The target is a response regulator receiver protein from Methanomicrobiaceae, possibly a single domain of it.

Target sequence: MSGDVERSADDPVKILIVEDDAIIAMDMEQVLNGKGYKVVGRVDRGEKALDAVEEKKPDIVLMDINIKGSLNGIDVAKMLLNDIHIKVIYVTAYSDVNMKEKAFETEPVGYLIKPVRETELIDMIRQATGGDS

Starting nanobody, numbered sequentially along the chain: QVQLVESGGGLVQAGGSLRLSCVVSGSISNRYVMGWYRQAPGKQRELVAAINARGIPAYVDSVKGRFTISKDNAKKTVYLQMNSLKPEDTADYFCNLLDFAVGTGGVWGQGTQVTVSS

Backbone model:
């Protein structure tokens, strides 16, 4: 079954992956491309994530919290709060309540705890782009 | 067309303070992030602090509690107030603008030198 992306093949949902584990990032990219999404980039550092959002204009950012560089994923998401058509889904190993509460101050559309099943990831993206949230 | 001009750098004793200014000329959207970066000799340029259009700041750990980023929308200026300066803060400081409505890559100023003597 081809992807269930609501947008046409000429305007696929664009995804930026922010993840410092190259194997995890590659796996997510392969899954997403196979489902009709367009992965516009993979970055492993917070400041590069801001650059990539500005340049590539993704619809969704898949955001690990613990990434290389000067800004963590929550810091990056804080910088992106003023752009309502860029949605953040956290994909992270952090499961504790305090970290989750801090993450939710950035108004994400989802929070997935690693390891993430393919179906969980795809369902979250569908809710973010085509559902009522 | 958008230009950034930094000022306020100089020589200061350890423990002292400086305030950097970044004046924006040209049109910017309401969807941006501005940041201060620094580059010490022989090192890569690194982020120091950032502020978005809503005024929400972020700081790297090494400057938290000592530096404050702020903006004045009327003057189209972003500031970096640097207190309790250390010799390790010695660097060229650069202002950067990412305008999410434009997406042509970031705009950089030419920098202002900060030297902190021990």
């Amino acid at each position: 079954m081809s992807g269930d992306v609501e947008r046409s093949a000429d305007d696929p949902v664009k995804i930026l992956i922010v993840e410092d584990d190259a194997i995890i990032a590659m796996d997510m990219e392969q899954v997403l491309n196979g489902k009709g999404y367009k992965v516009v980039g993979r970055v492993d550092r917070g400041e590069k994530a801001l650059d990539a959002v500005e340049e590539k204009k993704p619809d969704i950012v898949l955001m690990d919290i613990n990434i290389k560089g000067s800004l963590n994923g929550i810091d990056v998401a804080k910088m992106l709060l003023n752009d309502i058509h860029i949605k953040v889904i956290y994909v992270t190993a952090y499961s504790d309540v305090n970290m989750k509460e801090k993450a939710f101050e950035t108004e994400p559309v989802g929070y997935l705890i690693k390891p993430v099943r393919e179906t969980e990831l795809i369902d979250m993206i569908r809710q973010a782009t085509g559902g009522d949230s | 067309q958008v230009q950034l001009v930094e000022s306020g750098g100089g020589l200061v004793q350890a423990g002292g303070s400086l305030r950097l200014s970044c004046v924006v000329s040209g049109s910017i959207s309401n969807r941006y992030v501005m940041g201060w970066y620094r580059q010490a000799p022989g090192k890569q340029r690194e982020l120091v602090a950032a502020i978005n259009a809503r005024g929400i700041p972020a700081y790297v750990d090494s400057v938290k509690g000592r530096f404050t980023i702020s903006k004045d929308n009327a003057k189209k200026t972003v500031y970096l107030q640097m207190n309790s300066l250390k010799p390790e803060d010695t660097a060229d400081y650069f202002c950067n603008l990412l305008d999410f409505a434009v997406g042509t890559g970031g705009v950089w100023g030419q920098g202002t030198q900060v030297t902190v003597s021990s």

All structures and binding effects described here are computed predictions; none has been measured.

The first variant combines N52F and A58S in CDR2. Binder Asn52 hydrogen-bonds to the backbone of target Lys78, and both it and Ala58 rest against target Met79. Scored against the target, the variant shows a large predicted loss in affinity. It cannot be placed reliably, and the starting design remains the incumbent. Phenylalanine cannot supply that hydrogen bond and serine adds polarity beside a methionine, so either could be responsible.

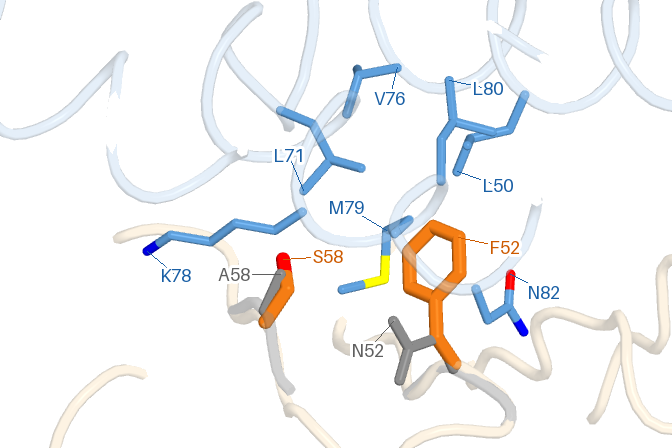
N52F and A58S overlaid on the earlier pose near target Lys78 and Met79, with old side chains gray, new ones orange and target residues blue. Each close-up shows one of several predicted models, with close polar atoms joined by dashes; the text follows the consensus of the predictions, so the two can differ.

R54P and G105L replace CDR2's Arg54, which lies against target Asn82, and CDR3's Gly105, whose backbone hydrogen-bonds to target Glu54. With these substitutions, the modelled complex seems far more loosely bound. No dependable pose emerges. Proline restricts the backbone and leucine adds bulk where there was none, so either loop may be distorted.

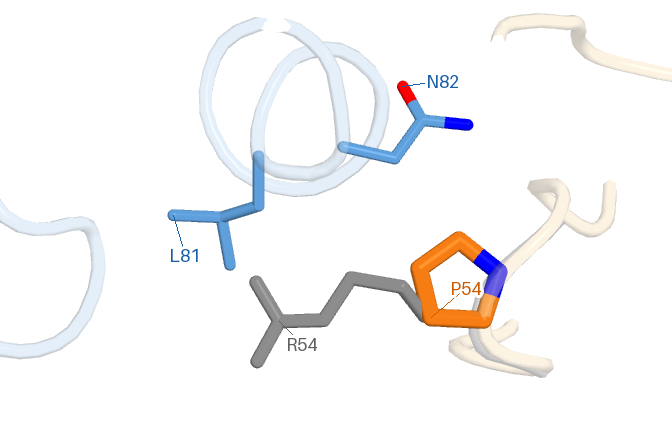
R54P overlaid on the earlier pose, beside target Leu81 and Asn82.

A50M lengthens a CDR2 alanine that only grazes target Met79. Introduced into this binder, it improves predicted binding and gives a new incumbent. Binder Met50 reaches target Leu50 and Met79, probably filling hydrophobic space that alanine left empty. Binder Ile56 also gains contact with target Lys78 and Met79, and binder Arg31 with target Asn82.

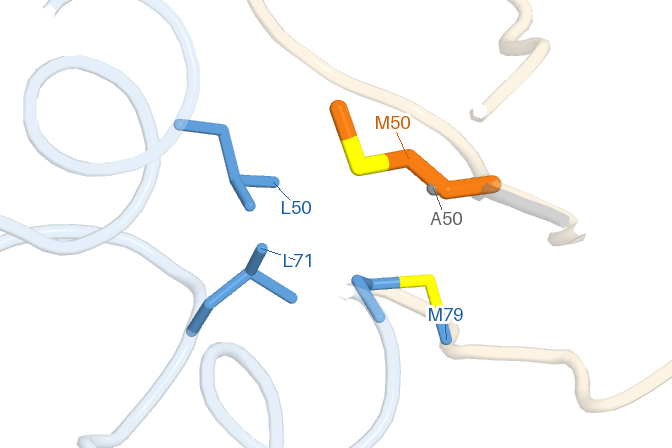
A50M with target Leu50, Leu71 and Met79.

L98F and G105A both fall in CDR3, where Leu98 sits against target Leu50 and Glu54, and Gly105 makes its backbone bond to that glutamate. The variant shows a large computed loss in affinity. Its placement is uncertain. The ring may be too bulky, or position 105 may have no room for a side chain, which would also fit the G105L variant.

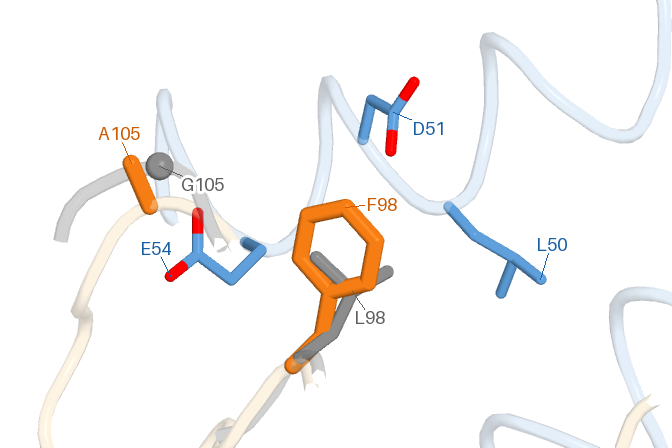
L98F and G105A overlaid on the earlier pose, with target Leu50, Asp51 and Glu54.

I51M and L98V change CDR2's Ile51, which just brushes target Met79, and again Leu98, the partner of target Leu50 and Glu54. The predicted complex seems much more loosely bound. No reliable pose is found. Valine may be too short to cover target Leu50, though methionine could instead be disturbing the base of CDR2.

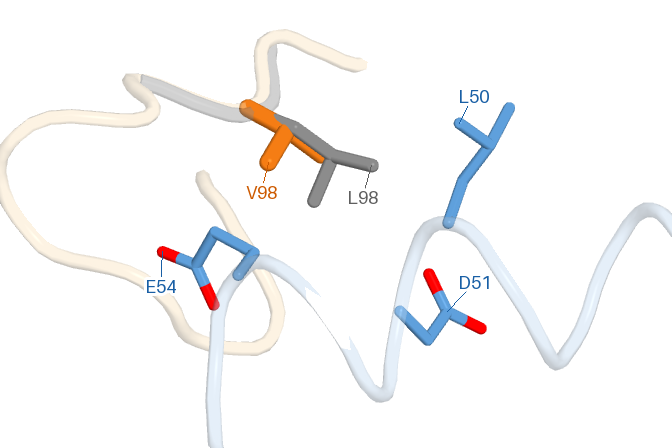
L98V overlaid on the earlier pose, with target Leu50, Asp51 and Glu54.

G106D puts an acid at a CDR3 position in marginal contact with target Glu54. It has essentially no effect on predicted binding, and the incumbent stays. Binder Asp106 lies near the like charge of target Asp51. Binder Ala58 gains contact with target Asp75, while Arg31 loses target Asn82 and Ile56 loses target Met79. Any repulsion seems mild or offset.

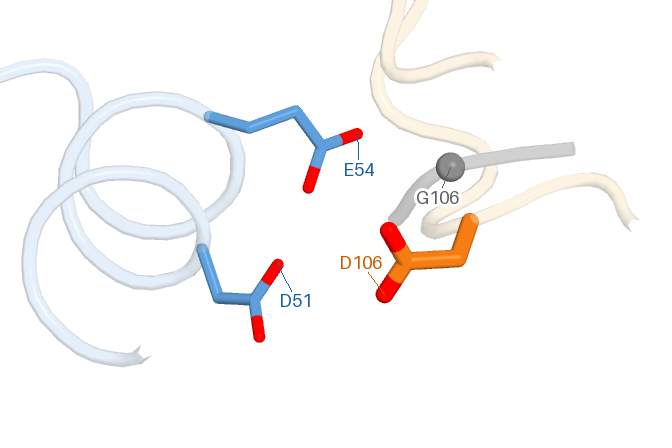
G106D with target Asp51 and Glu54.

N30Q and G103N alter CDR1's Asn30, which skims target Asn82, and CDR3's Gly103, which here only skims target Glu54 and Lys57. Scored against the target, the pair gives a predicted loss in affinity. Binder Gln30 and Val102 gain backbone hydrogen bonds to target Asn82 and Lys57 respectively, Asn103 stays peripheral, and Arg31 loses target Asn82. These contacts do not clearly explain the loss.

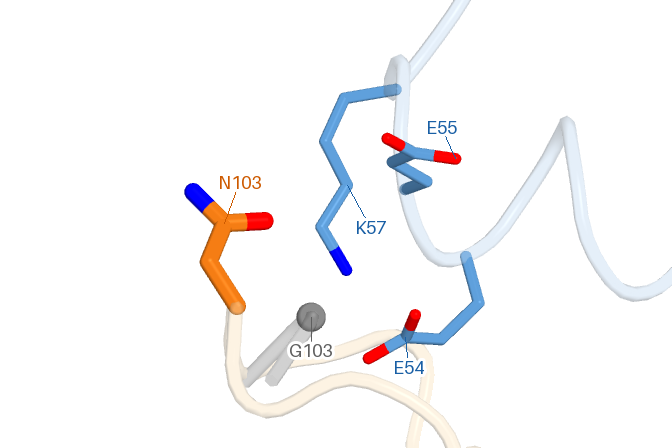
G103N with target Glu54, Glu55 and Lys57.

I51L and N52G change neighbors in CDR2: Ile51, at the edge of target Met79, and Asn52, which contacts that methionine and bonds to the backbone of target Lys78. With both, the modelled complex seems far more loosely bound. The binder finds no settled position. Losing the asparagine's amide is the likelier cause, since the leucine swap is conservative.

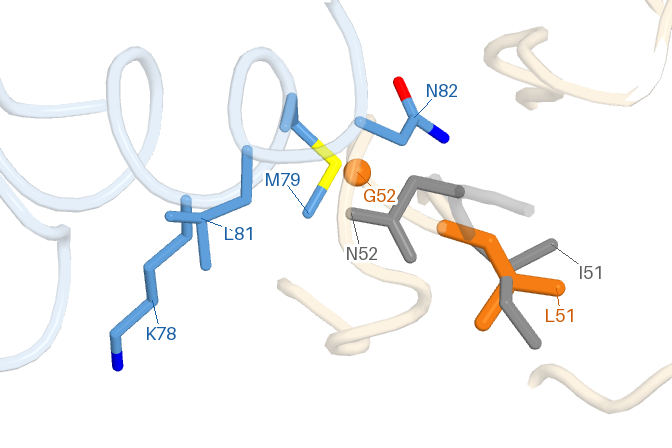
I51L and N52G overlaid on the earlier pose, with target Lys78, Met79, Leu81 and Asn82.

R31Q and R54K replace arginines in CDR1 and CDR2 that both lean on target Asn82. Together they improve predicted binding and join Met50 in the incumbent. Binder Gln31 hydrogen-bonds to the backbone of target Asp83 and contacts Asp83 and Ile84, while binder Lys54 only grazes target Asn82 and Asp83. A compact amide may fit this target loop better than arginine, but the substitutions are not tested separately.

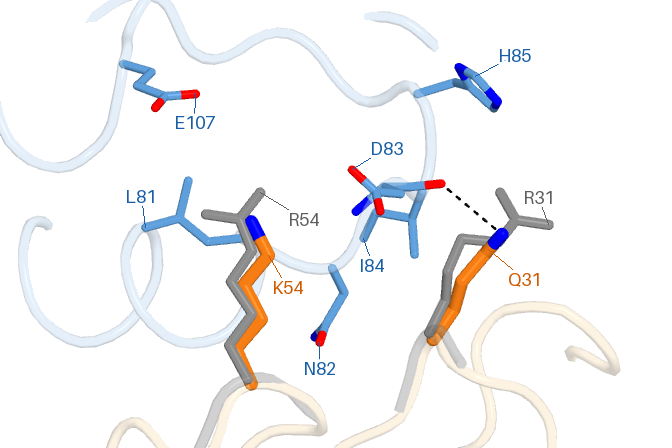
R31Q and R54K beside the target stretch from Leu81 to His85.

P57T and A58V change adjacent CDR2 residues that lightly touch target Met79, with Ala58 also near target Leu71. The variant shows a computed gain in affinity and becomes the incumbent. Binder Thr57 remains marginal, but Val58 nestles against target Leu71, Asp75, Lys78 and Met79. Binder Leu47 gains target Ser70, Met50 gains target Leu71, and Asn52 adds a bond to the target's Met79 backbone. Better hydrophobic filling is a plausible reason, although removing proline may also let the loop settle.

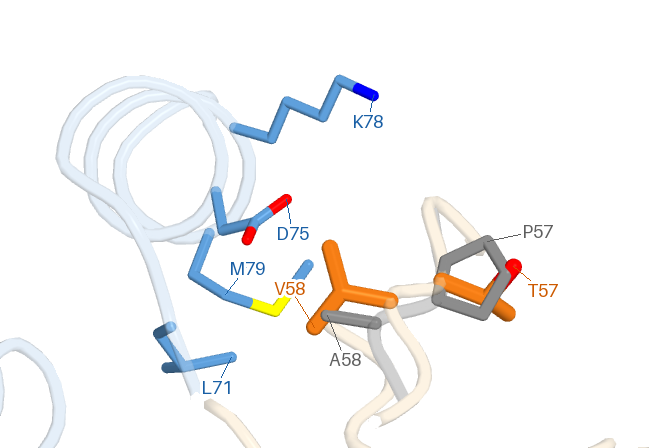
P57T and A58V with target Leu71, Asp75, Lys78 and Met79.

L98I and V102A are both in CDR3, where Leu98 meets target Leu50 and Glu54, and Val102 brushes target Lys57. The modelled complex seems about as tightly bound, so the incumbent is kept. Ile98 preserves leucine's contacts and Ala102 stays at the fringe. This suggests that position 98 accepts an aliphatic side chain of leucine's size.

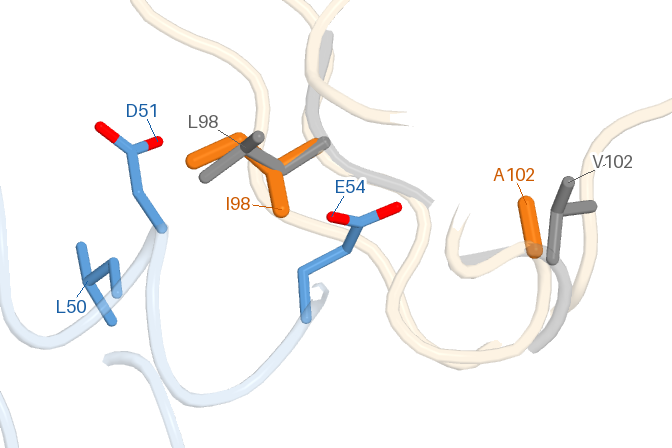
L98I and V102A with target Leu50, Asp51 and Glu54.

I51L returns, now with G103R. Binder Ile51 still skims target Met79, and in this incumbent the Gly103 backbone hydrogen-bonds to target Glu54. The pair impairs predicted binding. Leu51 remains marginal, while Arg103 gives up that bond, instead bonding to the backbone of target Glu55 and lying against target Lys57. Both variants that replace Gly103 fare worse, hinting that the loop needs glycine's flexibility, though neither isolates it.

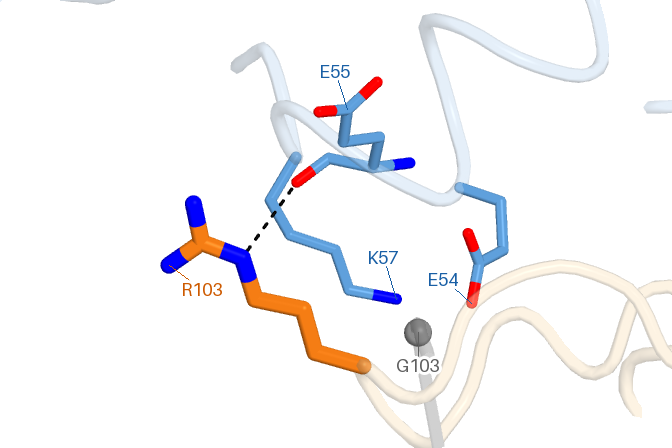
G103R with target Glu54, Glu55 and Lys57.

F100V shrinks a CDR3 residue that contacts target Val53, Glu54, Leu80 and Ile84 and forms a backbone hydrogen bond to target Lys57. Scored against the target, it gives a predicted loss in affinity. Val100 keeps the hydrogen bond and the Ile84 contact but loses the rest. Valine is probably too small to span the hydrophobic patch between the target's helices.

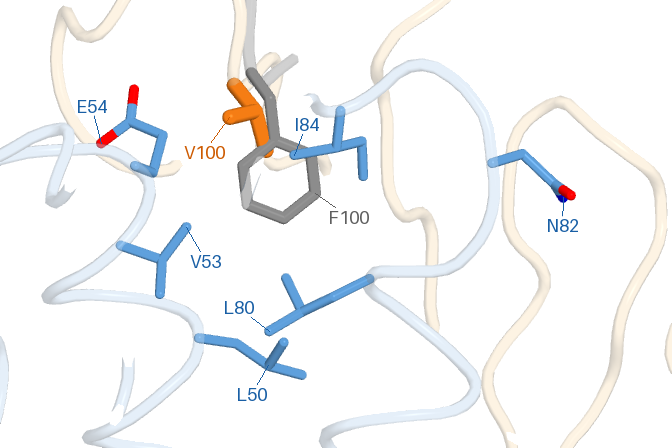
F100V among target residues including Val53, Glu54, Leu80 and Ile84.

D99P replaces a CDR3 aspartate in slight contact with target Glu54. With it, the predicted complex seems far more loosely bound. Pro99 only grazes target Asp51 and Glu54, but binder Leu98 loses its contact with that glutamate, and binder Lys54 loses the one it has in the incumbent with target Asn82. Proline probably reshapes the backbone between Leu98 and Phe100, so even a residue with little contact can matter.

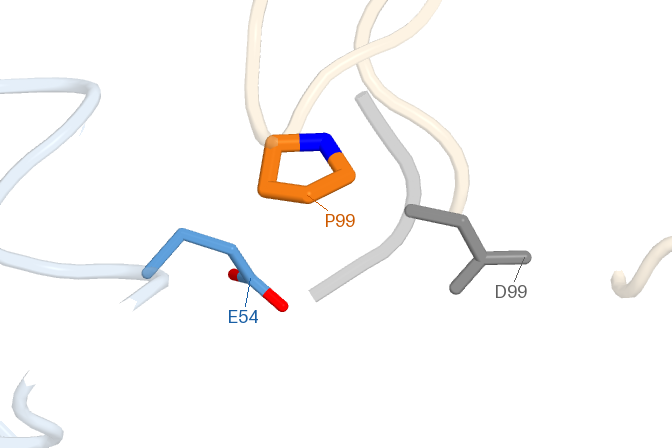
D99P beside target Glu54, with the old binder overlaid on the new pose.

N52Y and I56K both fall in CDR2. Binder Asn52 now hydrogen-bonds to the backbone of target Lys78, Met79 and Leu81 and contacts Met79 and Asn82, while binder Ile56 rests on target Met79 and Leu81. The substitutions severely impair predicted binding. No trustworthy pose results. Tyrosine is unlikely to reproduce the amide's bonds, and lysine brings charge to a hydrophobic contact, so both are suspects.

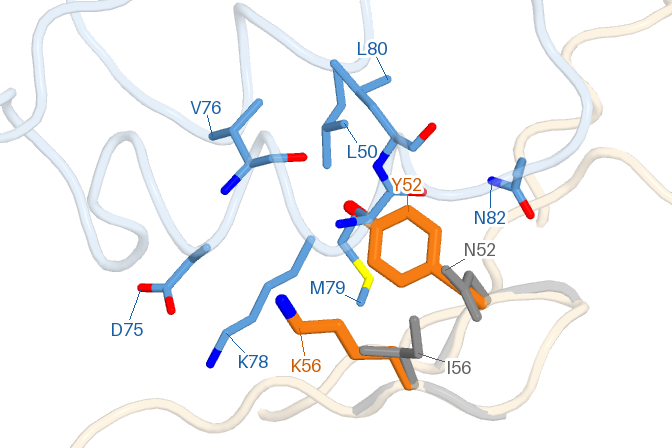
N52Y and I56K overlaid on the earlier pose, with target residues including Lys78, Met79 and Asn82.

The best design carries R31Q, A50M, R54K, P57T and A58V. It is predicted to bind far better than the starting nanobody, with a confidently modelled interface.

Final sequence: QVQLVESGGGLVQAGGSLRLSCVVSGSISNQYVMGWYRQAPGKQRELVAMINAKGITVYVDSVKGRFTISKDNAKKTVYLQMNSLKPEDTADYFCNLLDFAVGTGGVWGQGTQVTVSS

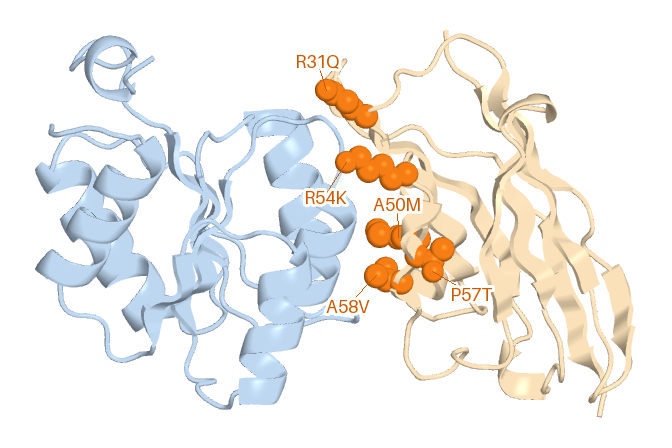
The final complex, target pale blue and binder pale orange, with side chains that differ from the start as orange spheres.

The predictions favor hydrophobic cover for target Leu50, Leu71 and Met79, supplied by binder Met50 and Val58 alongside Val33, Leu47 and Ile56. They favor a large hydrophobic residue such as phenylalanine at binder position 100, over target Val53, Leu80 and Ile84, and leucine or isoleucine at 98.

Around this core, the models favor polar contacts. Binder Asn52 and Gln31 bond to the target backbone, binder Lys54 forms a salt bridge with target Asp83 in the final model, and the backbone of binder Gly103, Thr104 and Gly105 holds target Glu54.

The clearest things to avoid are proline at binder position 99 and a small side chain like valine at 100. Replacing Asn52, Gly103 or Gly105 also accompanies a predicted loss every time, though always with a second substitution that may share the blame.